Nanobody substitutions against the CRISPR-associated endoribonuclease Cas2

Target, Cas2 from Actinomycetota: MSLDDVRRYLIAYDVSDDVRRTRVAKKLESYGDRVQYSVFVVDARPAKILRLRAELTDMINQGTDSILFCDLGTLRERASRSLDVIGQGRPITGHGPAIL

Starting nanobody (VHH): QVQLVESGGGMVQPGGSLRLSCAASGFSIGGSFMSWVRRAPGKGPEWVSTIVWFINAINYADSVKGRFTISRDNAKNTLYLQMNSLKPEDTALYYCAAIPEDEPGFHWGQGTQVTVSS

The predicted pose of the binder on its target:
Amino acid sequence: MSLDDVRRYLIAYDVSDDVRRTRVAKKLESYGDRVQYSVFVVDARPAKILRLRAELTDMINQGTDSILFCDLGTLRERASRSLDVIGQGRPITGHGPAIL
Amino acid sequence: QVQLVESGGGMVQPGGSLRLSCAASGFSIGGSFMSWVRRAPGKGPEWVSTIVWFINAINYADSVKGRFTISRDNAKNTLYLQMNSLKPEDTALYYCAAIPEDEPGFHWGQGTQVTVSS
């Protein structure tokens, strides 16, 4: 897998319904790793991120729920920075995400 | 109760600067995932910057990188966004969001308007 195309996202969700929230979390677990109660890190190519966005959009109530996608940039960019990580989180920057 | 209040918005010419503030109460910003998000007229929300204190991480959207600086003052429990070299495309309603580390949900402020125009 080339690092040139894989991007890291922080994905945070605010889903009030317990059933929908559990489904969102399970979907995110299949894509990446939890770093806070409602925050995941996902490393994926753009096409896979688009699929994840579509799947999550189908699971939420867009009138009450929100999902924040923070694009932290490519893995190559992150690999070239000397960054310390404590805990599960990953320090990286990227593009503007969408809130669902 | 948790509350976020944004301020510091206004009208500015291209190339100008503004400093936004987000005053937090009911929780400590030092343990929270904090973000700035903006919504331009007729557009959806766009992430601007995030600070995650417990992993010493500061991140910016590519569109603002090098121009905007996120920072905090823990004594005042306040998050800041210094915006330099402002462009018309930065015109938006700017919100801060807090994501507590050990409970569900987001907390949002009311937003502060930034207008960049000649």

The site lies mostly on the target's β-strands. It combines hydrophobic residues (L10, A12, V35, V39, L68, C70, L72) with polar ones (D14, Q36, S66, D71), and takes in the loop residues Y37 and S38 and the helical residues R21 and R81.

All structures and binding outcomes here are computational predictions, and none comes from an assay. Residues are numbered sequentially along each chain, not by an antibody scheme. Each step is made on the working design, the best so far, and compared with it. At first this is the starting nanobody, which has no reliable predicted placement on the target.

Step 1. F33Y in CDR1 and F106W in CDR3 enlarge two aromatic side chains of the binder, neither of which has contacts that can be assigned. The pair is disfavored by the calculation and is dropped. The variant's placement is also uncertain, so the structure offers no reason.

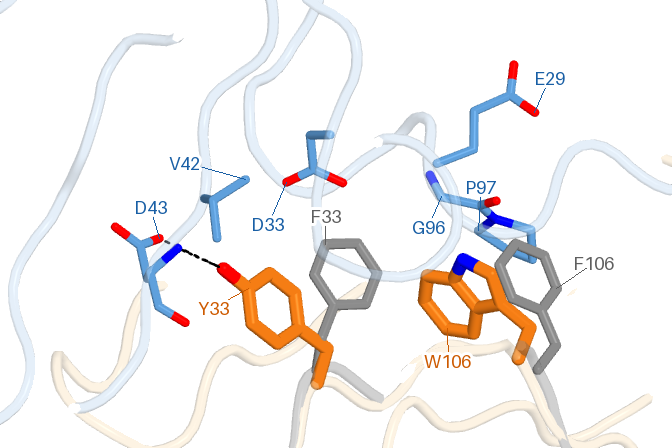
F33Y and F106W near target E29, D33, V42 and D43, with the old binder laid onto the new pose; old side chains are gray, new ones orange and target residues blue. Each close-up shows one of several predicted models, with close polar atoms joined by dashes; some don't hold up in repeat predictions, and the text doesn't count them.

Step 2. N59R in CDR2 adds a positive charge, and E101S in CDR3 removes a negative one; the partners of the old residues are unknown. Predicted binding is about the same, and neither substitution is kept. The more positive binder still finds no definite position.

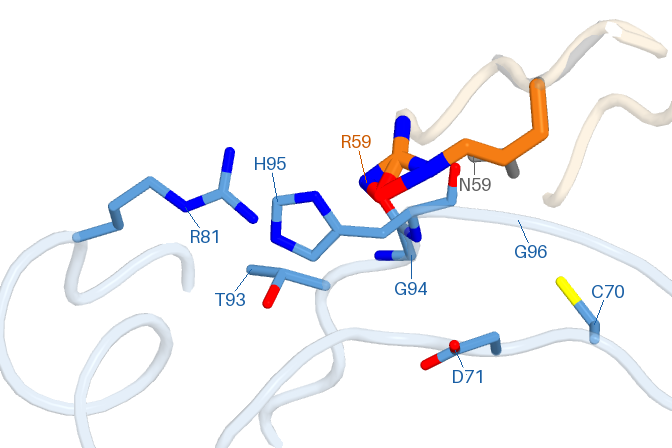
N59R near target C70, D71 and R81, with the old binder laid onto the new pose.

Step 3. G105S and F106P replace adjacent CDR3 residues, again without assignable contacts. The result is a poorer predicted binder, and the starting sequence stays. Losing glycine and gaining proline both restrict a backbone, but with no dependable model of the complex, stiffening is only a possible cause.

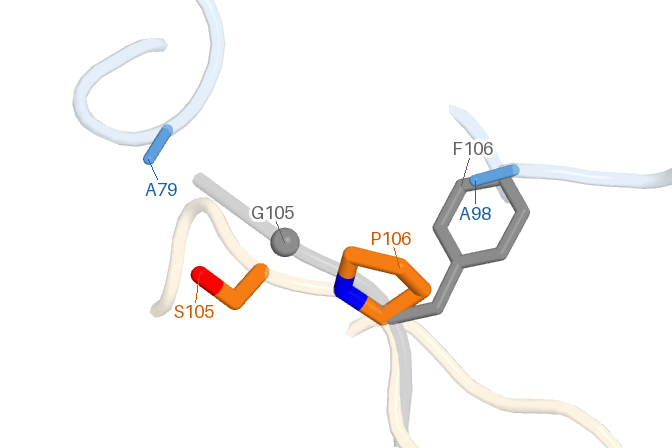
G105S and F106P near target A79 and A98, with the old binder laid onto the new pose.

Step 4. T50V in CDR2 and E101V in CDR3 exchange two polar residues, whose partners are unresolved, for valine. The calculation shows no real preference, so the working design is unchanged. The added hydrophobic surface leaves the docking unsettled.

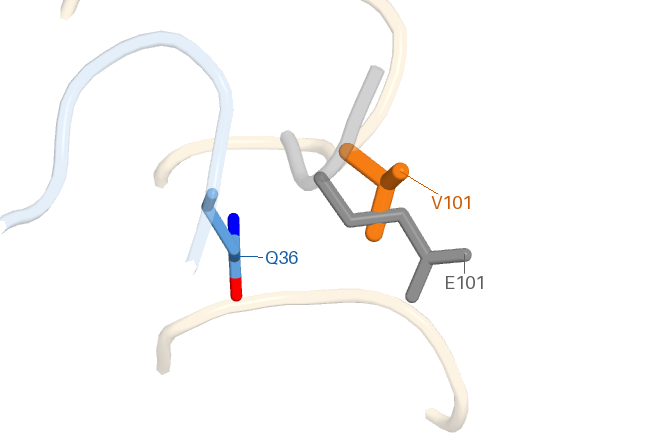
E101V beside target Q36.

Step 5. F54I removes an aromatic ring from CDR2 while P104F adds one to CDR3. Neither old residue has established contacts. The predicted stability of the complex hardly moves, and the pair is set aside. The new side chains cannot be located on the target with any assurance.

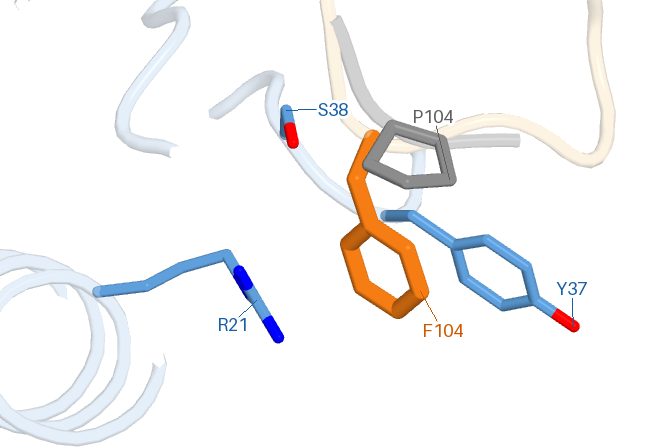
P104F with target R21, Y37 and S38.

Step 6. P100Q and P104W replace both CDR3 prolines, whose positions on the target are undefined. The variant is about level with the working design in the calculation and is not carried forward. Its loop is presumably more flexible, and its binding mode remains in doubt.

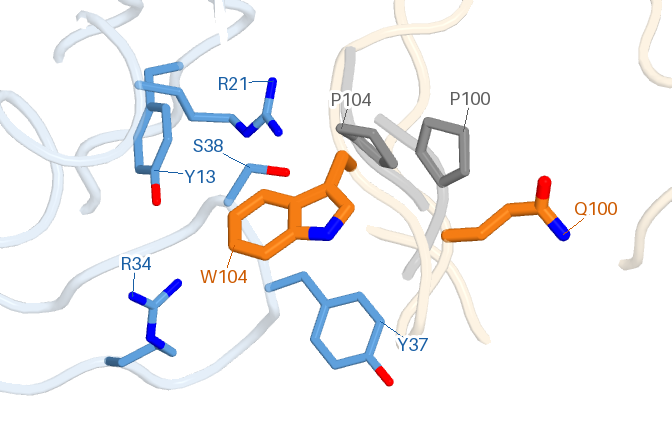
P100Q and P104W with target Y13, R21, R34, Y37 and S38.

Step 7. V52Y in CDR2 and P104R in CDR3 put larger side chains at two positions that have no defined partners. The pair is predicted to stabilize the complex and enters the working design, which now has a credible placement. Binder Y52 rests on target L10 and hydrogen bonds to target Q36. Binder R104 lies against target Y37 and makes a backbone hydrogen bond with target S38, although it is close to the like charge of target R21. Tyrosine plausibly suits a spot with both nonpolar and polar partners, but the shares of the two substitutions cannot be separated.

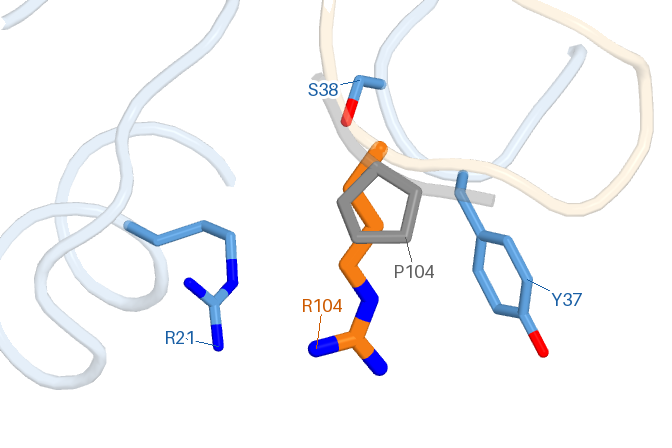
P104R with target R21, Y37 and S38.

Step 8. T50V changes a binder residue that touches target C70, and R104H changes the arginine beside target R21, Y37 and S38. The calculation favors the pair, and both are kept. Binder V50 still meets target C70, and H104 still meets target Y37, though the hydrogen bond to target S38 is absent from this model. A mostly neutral histidine may ease repulsion from target R21, and valine may match the nonpolar cysteine better than threonine does. Either could account for the gain.

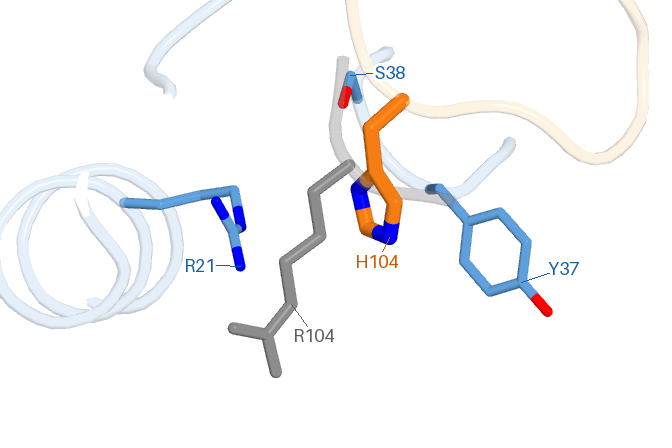
R104H with target R21, Y37 and S38.

Step 9. I29V shortens a CDR1 residue that makes no consistent contact with the target. Predicted binding is essentially unchanged, and I29 stays. Valine makes no consistent contact either, as fits a conservative change outside the interface.

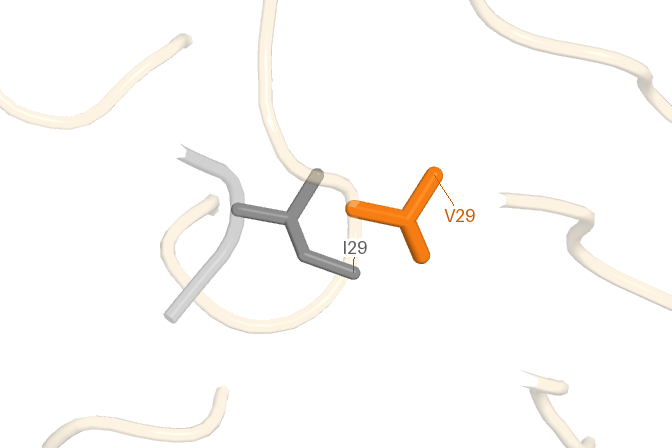
I29V, with no target residue near enough to be drawn.

Step 10. N56F and N59F replace two CDR2 asparagines. Binder N56 only grazes target R78 and R90, while N59 lies against target L72 and hydrogen bonds to the backbone of target D71 and L72. The pair is strongly disfavored by the calculation and is discarded. The binder no longer has a reliable placement. Phenylalanine cannot make the hydrogen bonds of an amide side chain, so the loss of N59 is a likely cause, although N56F may contribute.

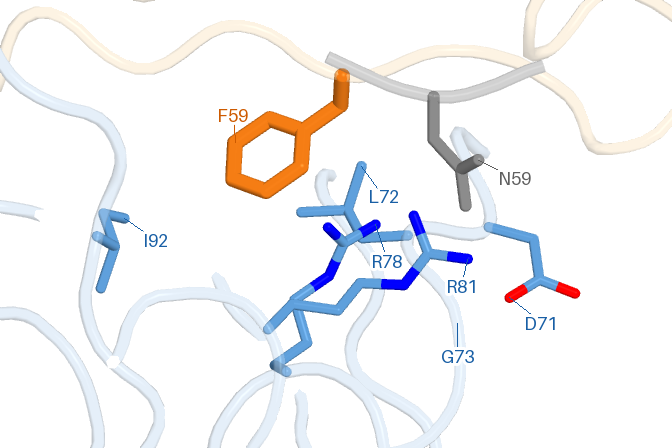
N59F with target D71, L72, G73, R78 and R81.

Step 11. Y52D replaces the tyrosine that contacts target L10 and V35 and hydrogen bonds to target Q36, and D102N alters a CDR3 residue that just brushes target Y37. The variant is a poorer predicted binder and is not kept. Binder D52 retains only the contact with target L10, and the nanobody shifts. Its framework residues V37 and W47 lose contact with target L68 and D71, respectively, and its N59 loses the hydrogen bond to target L72. A short, charged side chain probably suits this largely nonpolar spot badly, though the effect of D102N is not separated.

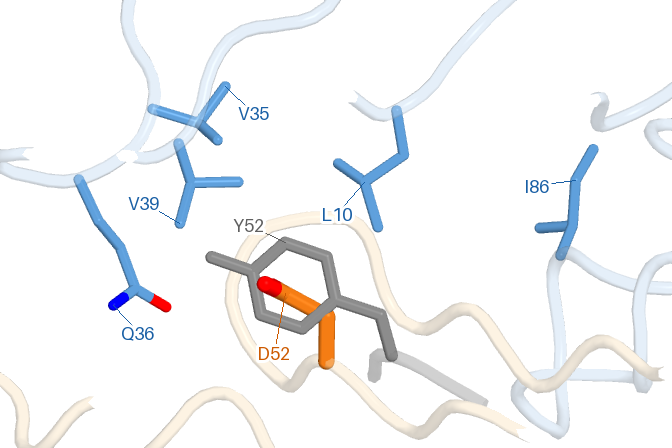
Y52D with target L10, V35, Q36 and V39.

Step 12. Y52R, made alone, replaces the same tyrosine beside target L10, V35 and Q36. It is predicted to destabilize the complex greatly, so Y52 stays. The variant cannot be docked with confidence. Arginine has length and hydrogen bond donors, which suggests that these are not enough and that an uncharged aromatic side chain is what fits.

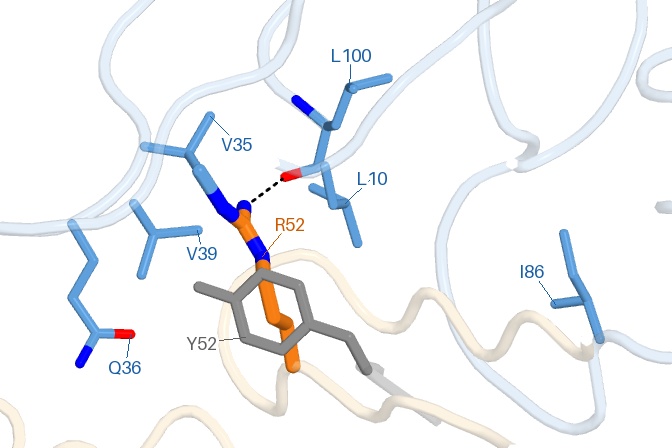
Y52R with target L10, V35, Q36 and V39.

Step 13. W53Q replaces a CDR2 tryptophan that leans on target R90. This gives a better predicted binder, and Q53 joins the working design. Glutamine has no lasting contact with the target, so the contacts do not explain the gain. One possibility is that the loop settles more easily without the bulky ring.

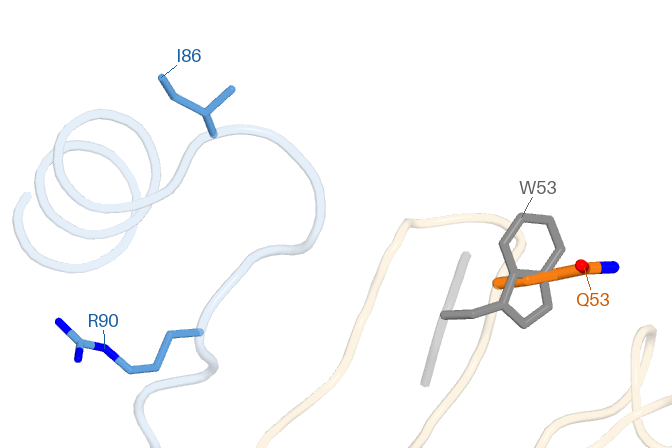
W53Q with target I86 and R90.

Step 14. A57V enlarges a CDR2 residue that sits against target L72. The calculation disfavors it, and A57 is retained. Valine touches the same leucine and gains no other partner. Its branched side chain may be too large for the space or less suited to the local backbone shape.

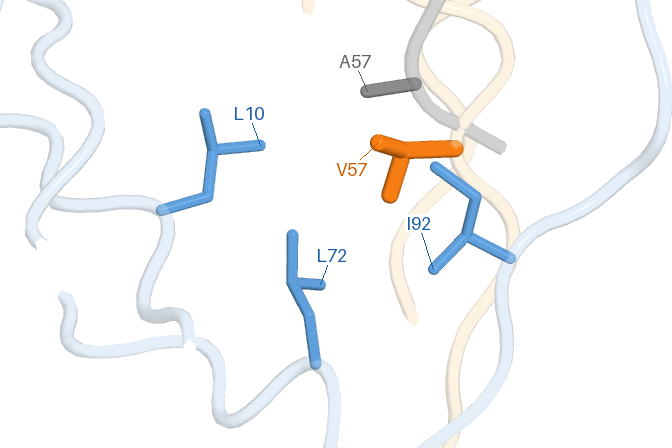
A57V with target L10, L72 and I92.

Step 15. V50T and Y52V restore two starting residues. In the working design, V50 touches target C70, while Y52 contacts target L10, V35 and V39 and hydrogen bonds to target Q36. The result is a far poorer predicted binder, and both reversions are rejected. The nanobody shifts, with T50 still on target C70 but V52 reaching only target L10. The lost contacts point to position 52, in line with step 12, although the more polar T50 may add to the cost.

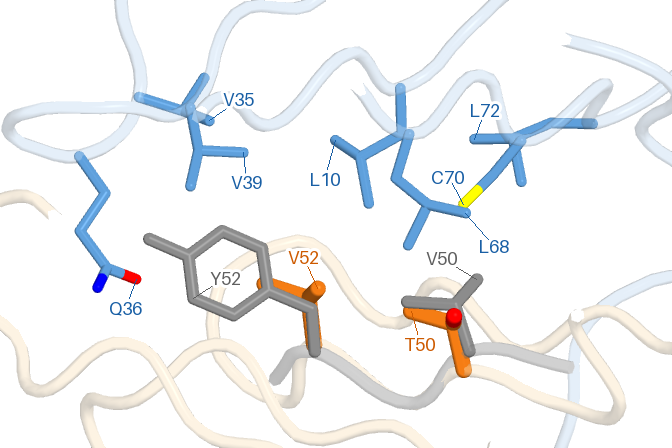
V50T and Y52V with target L10, V35, Q36, V39 and C70.

Step 16. F33Y, this time alone, adds a hydroxyl to the CDR1 ring that sits among target L10, A12, V39, L68 and C70. A large destabilization of the complex is predicted, and F33 stays. Tyrosine touches the same residues, so the loss does not show in the contacts. Those neighbors are all hydrophobic, and the likely cost is a hydroxyl buried with little room and no good hydrogen bond partner.

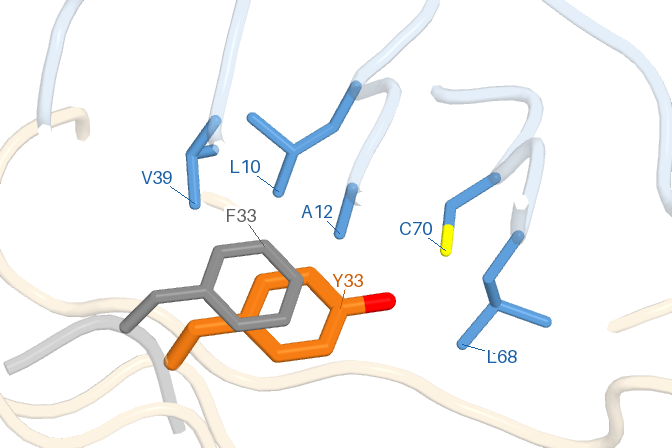
F33Y with target L10, A12, V39, L68 and C70.

Step 17. F33E replaces the ring in that same hydrophobic patch, and D102P replaces the aspartate in glancing contact with target Y37. The calculation heavily disfavors the pair, and neither is kept. No trustworthy placement remains. Burying a carboxylate would be expected to cost even more than burying a hydroxyl, but the proline may also distort CDR3.

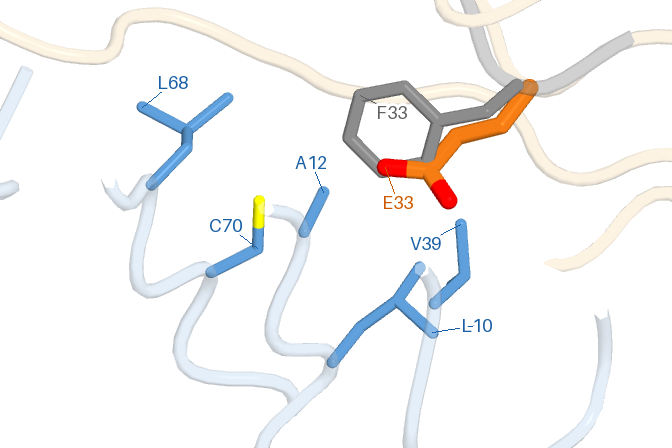
F33E with target L10, A12, V39, L68 and C70, the variant laid onto the earlier design's pose.

Step 18. G31T alters a CDR1 glycine that scarcely reaches target Q36, and F54Y alters a CDR2 residue with no regular target partner. Together they are predicted to stabilize the complex, and both are carried forward. Binder Y54 now rests on target V35, while T31 has no persistent contact. The new packing may help, as may a less flexible CDR1, and this step does not distinguish them.

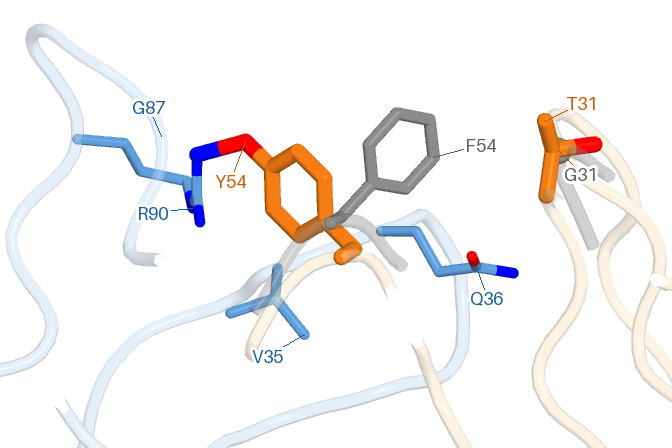
G31T and F54Y with target V35, Q36, G87 and R90.

Step 19. Y54P replaces the tyrosine lying against target V35. The substitution is favored by the calculation and is kept. Proline makes no sustained target contact, but binder Y52 gains a hydrogen bond to the backbone of target V35, and binder N59 gains packing against target D71. The benefit therefore seems indirect: proline may hold CDR2 in a shape that seats its other residues better.

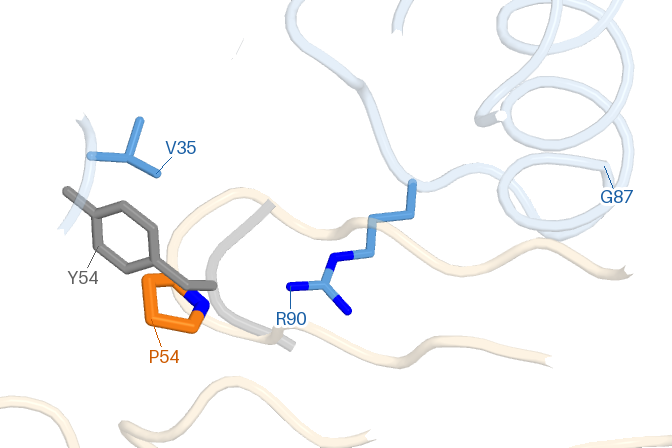
Y54P with target V35, G87 and R90.

The best design overall is the working design after step 19, carrying G31T, T50V, V52Y, W53Q, F54P and P104H relative to the start. It is a far better predicted binder than the starting nanobody, and its interface is modelled with confidence.

Final nanobody: QVQLVESGGGMVQPGGSLRLSCAASGFSIGTSFMSWVRRAPGKGPEWVSVIYQPINAINYADSVKGRFTISRDNAKNTLYLQMNSLKPEDTALYYCAAIPEDEHGFHWGQGTQVTVSS

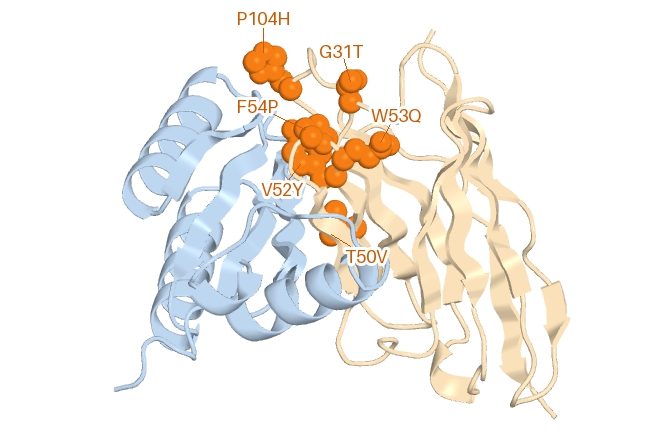
The whole final complex, with the target pale blue, the binder pale orange and the side chains that differ from the start as orange spheres.

Against this target, the predictions favor nonpolar side chains over the hydrophobic strands. Binder F33 is central, lying among target L10, A12, V39, L68 and C70, where even an added hydroxyl is strongly disfavored. Binder V37, W47 and V50 extend the cover over target L68 and C70, and the small A57 meets target L72. Binder F106 spans target A12, Y13, D14, S66 and L68 and makes a backbone hydrogen bond with D14. Binder V37 and W47 are never varied, and positions 50 and 106 never alone, so their preferences are less certain.

Around that core, the predictions favor largely uncharged residues that form hydrogen bonds. Tyrosine is the best residue tried at binder position 52, where it contacts target L10 and V35 and bonds to target Q36 and the V35 backbone. Binder N59 bonds to the backbone of target D71 and L72. In CDR3, I99 and P100 make backbone hydrogen bonds with target Q36, and H104 lies on target Y37 and, in the final model, has a backbone hydrogen bond with target S38. Binder positions 53 and 54 do better in the calculation with glutamine and proline than with aromatic rings that touch the target, so an extra contact is not always a gain.

The predictions argue against polar or charged groups at binder position 33, charged or small side chains at 52, and added bulk at 57. On the weaker evidence of paired substitutions, they also argue against phenylalanines at 56 and 59 together, and against a positive charge at 104, next to target R21.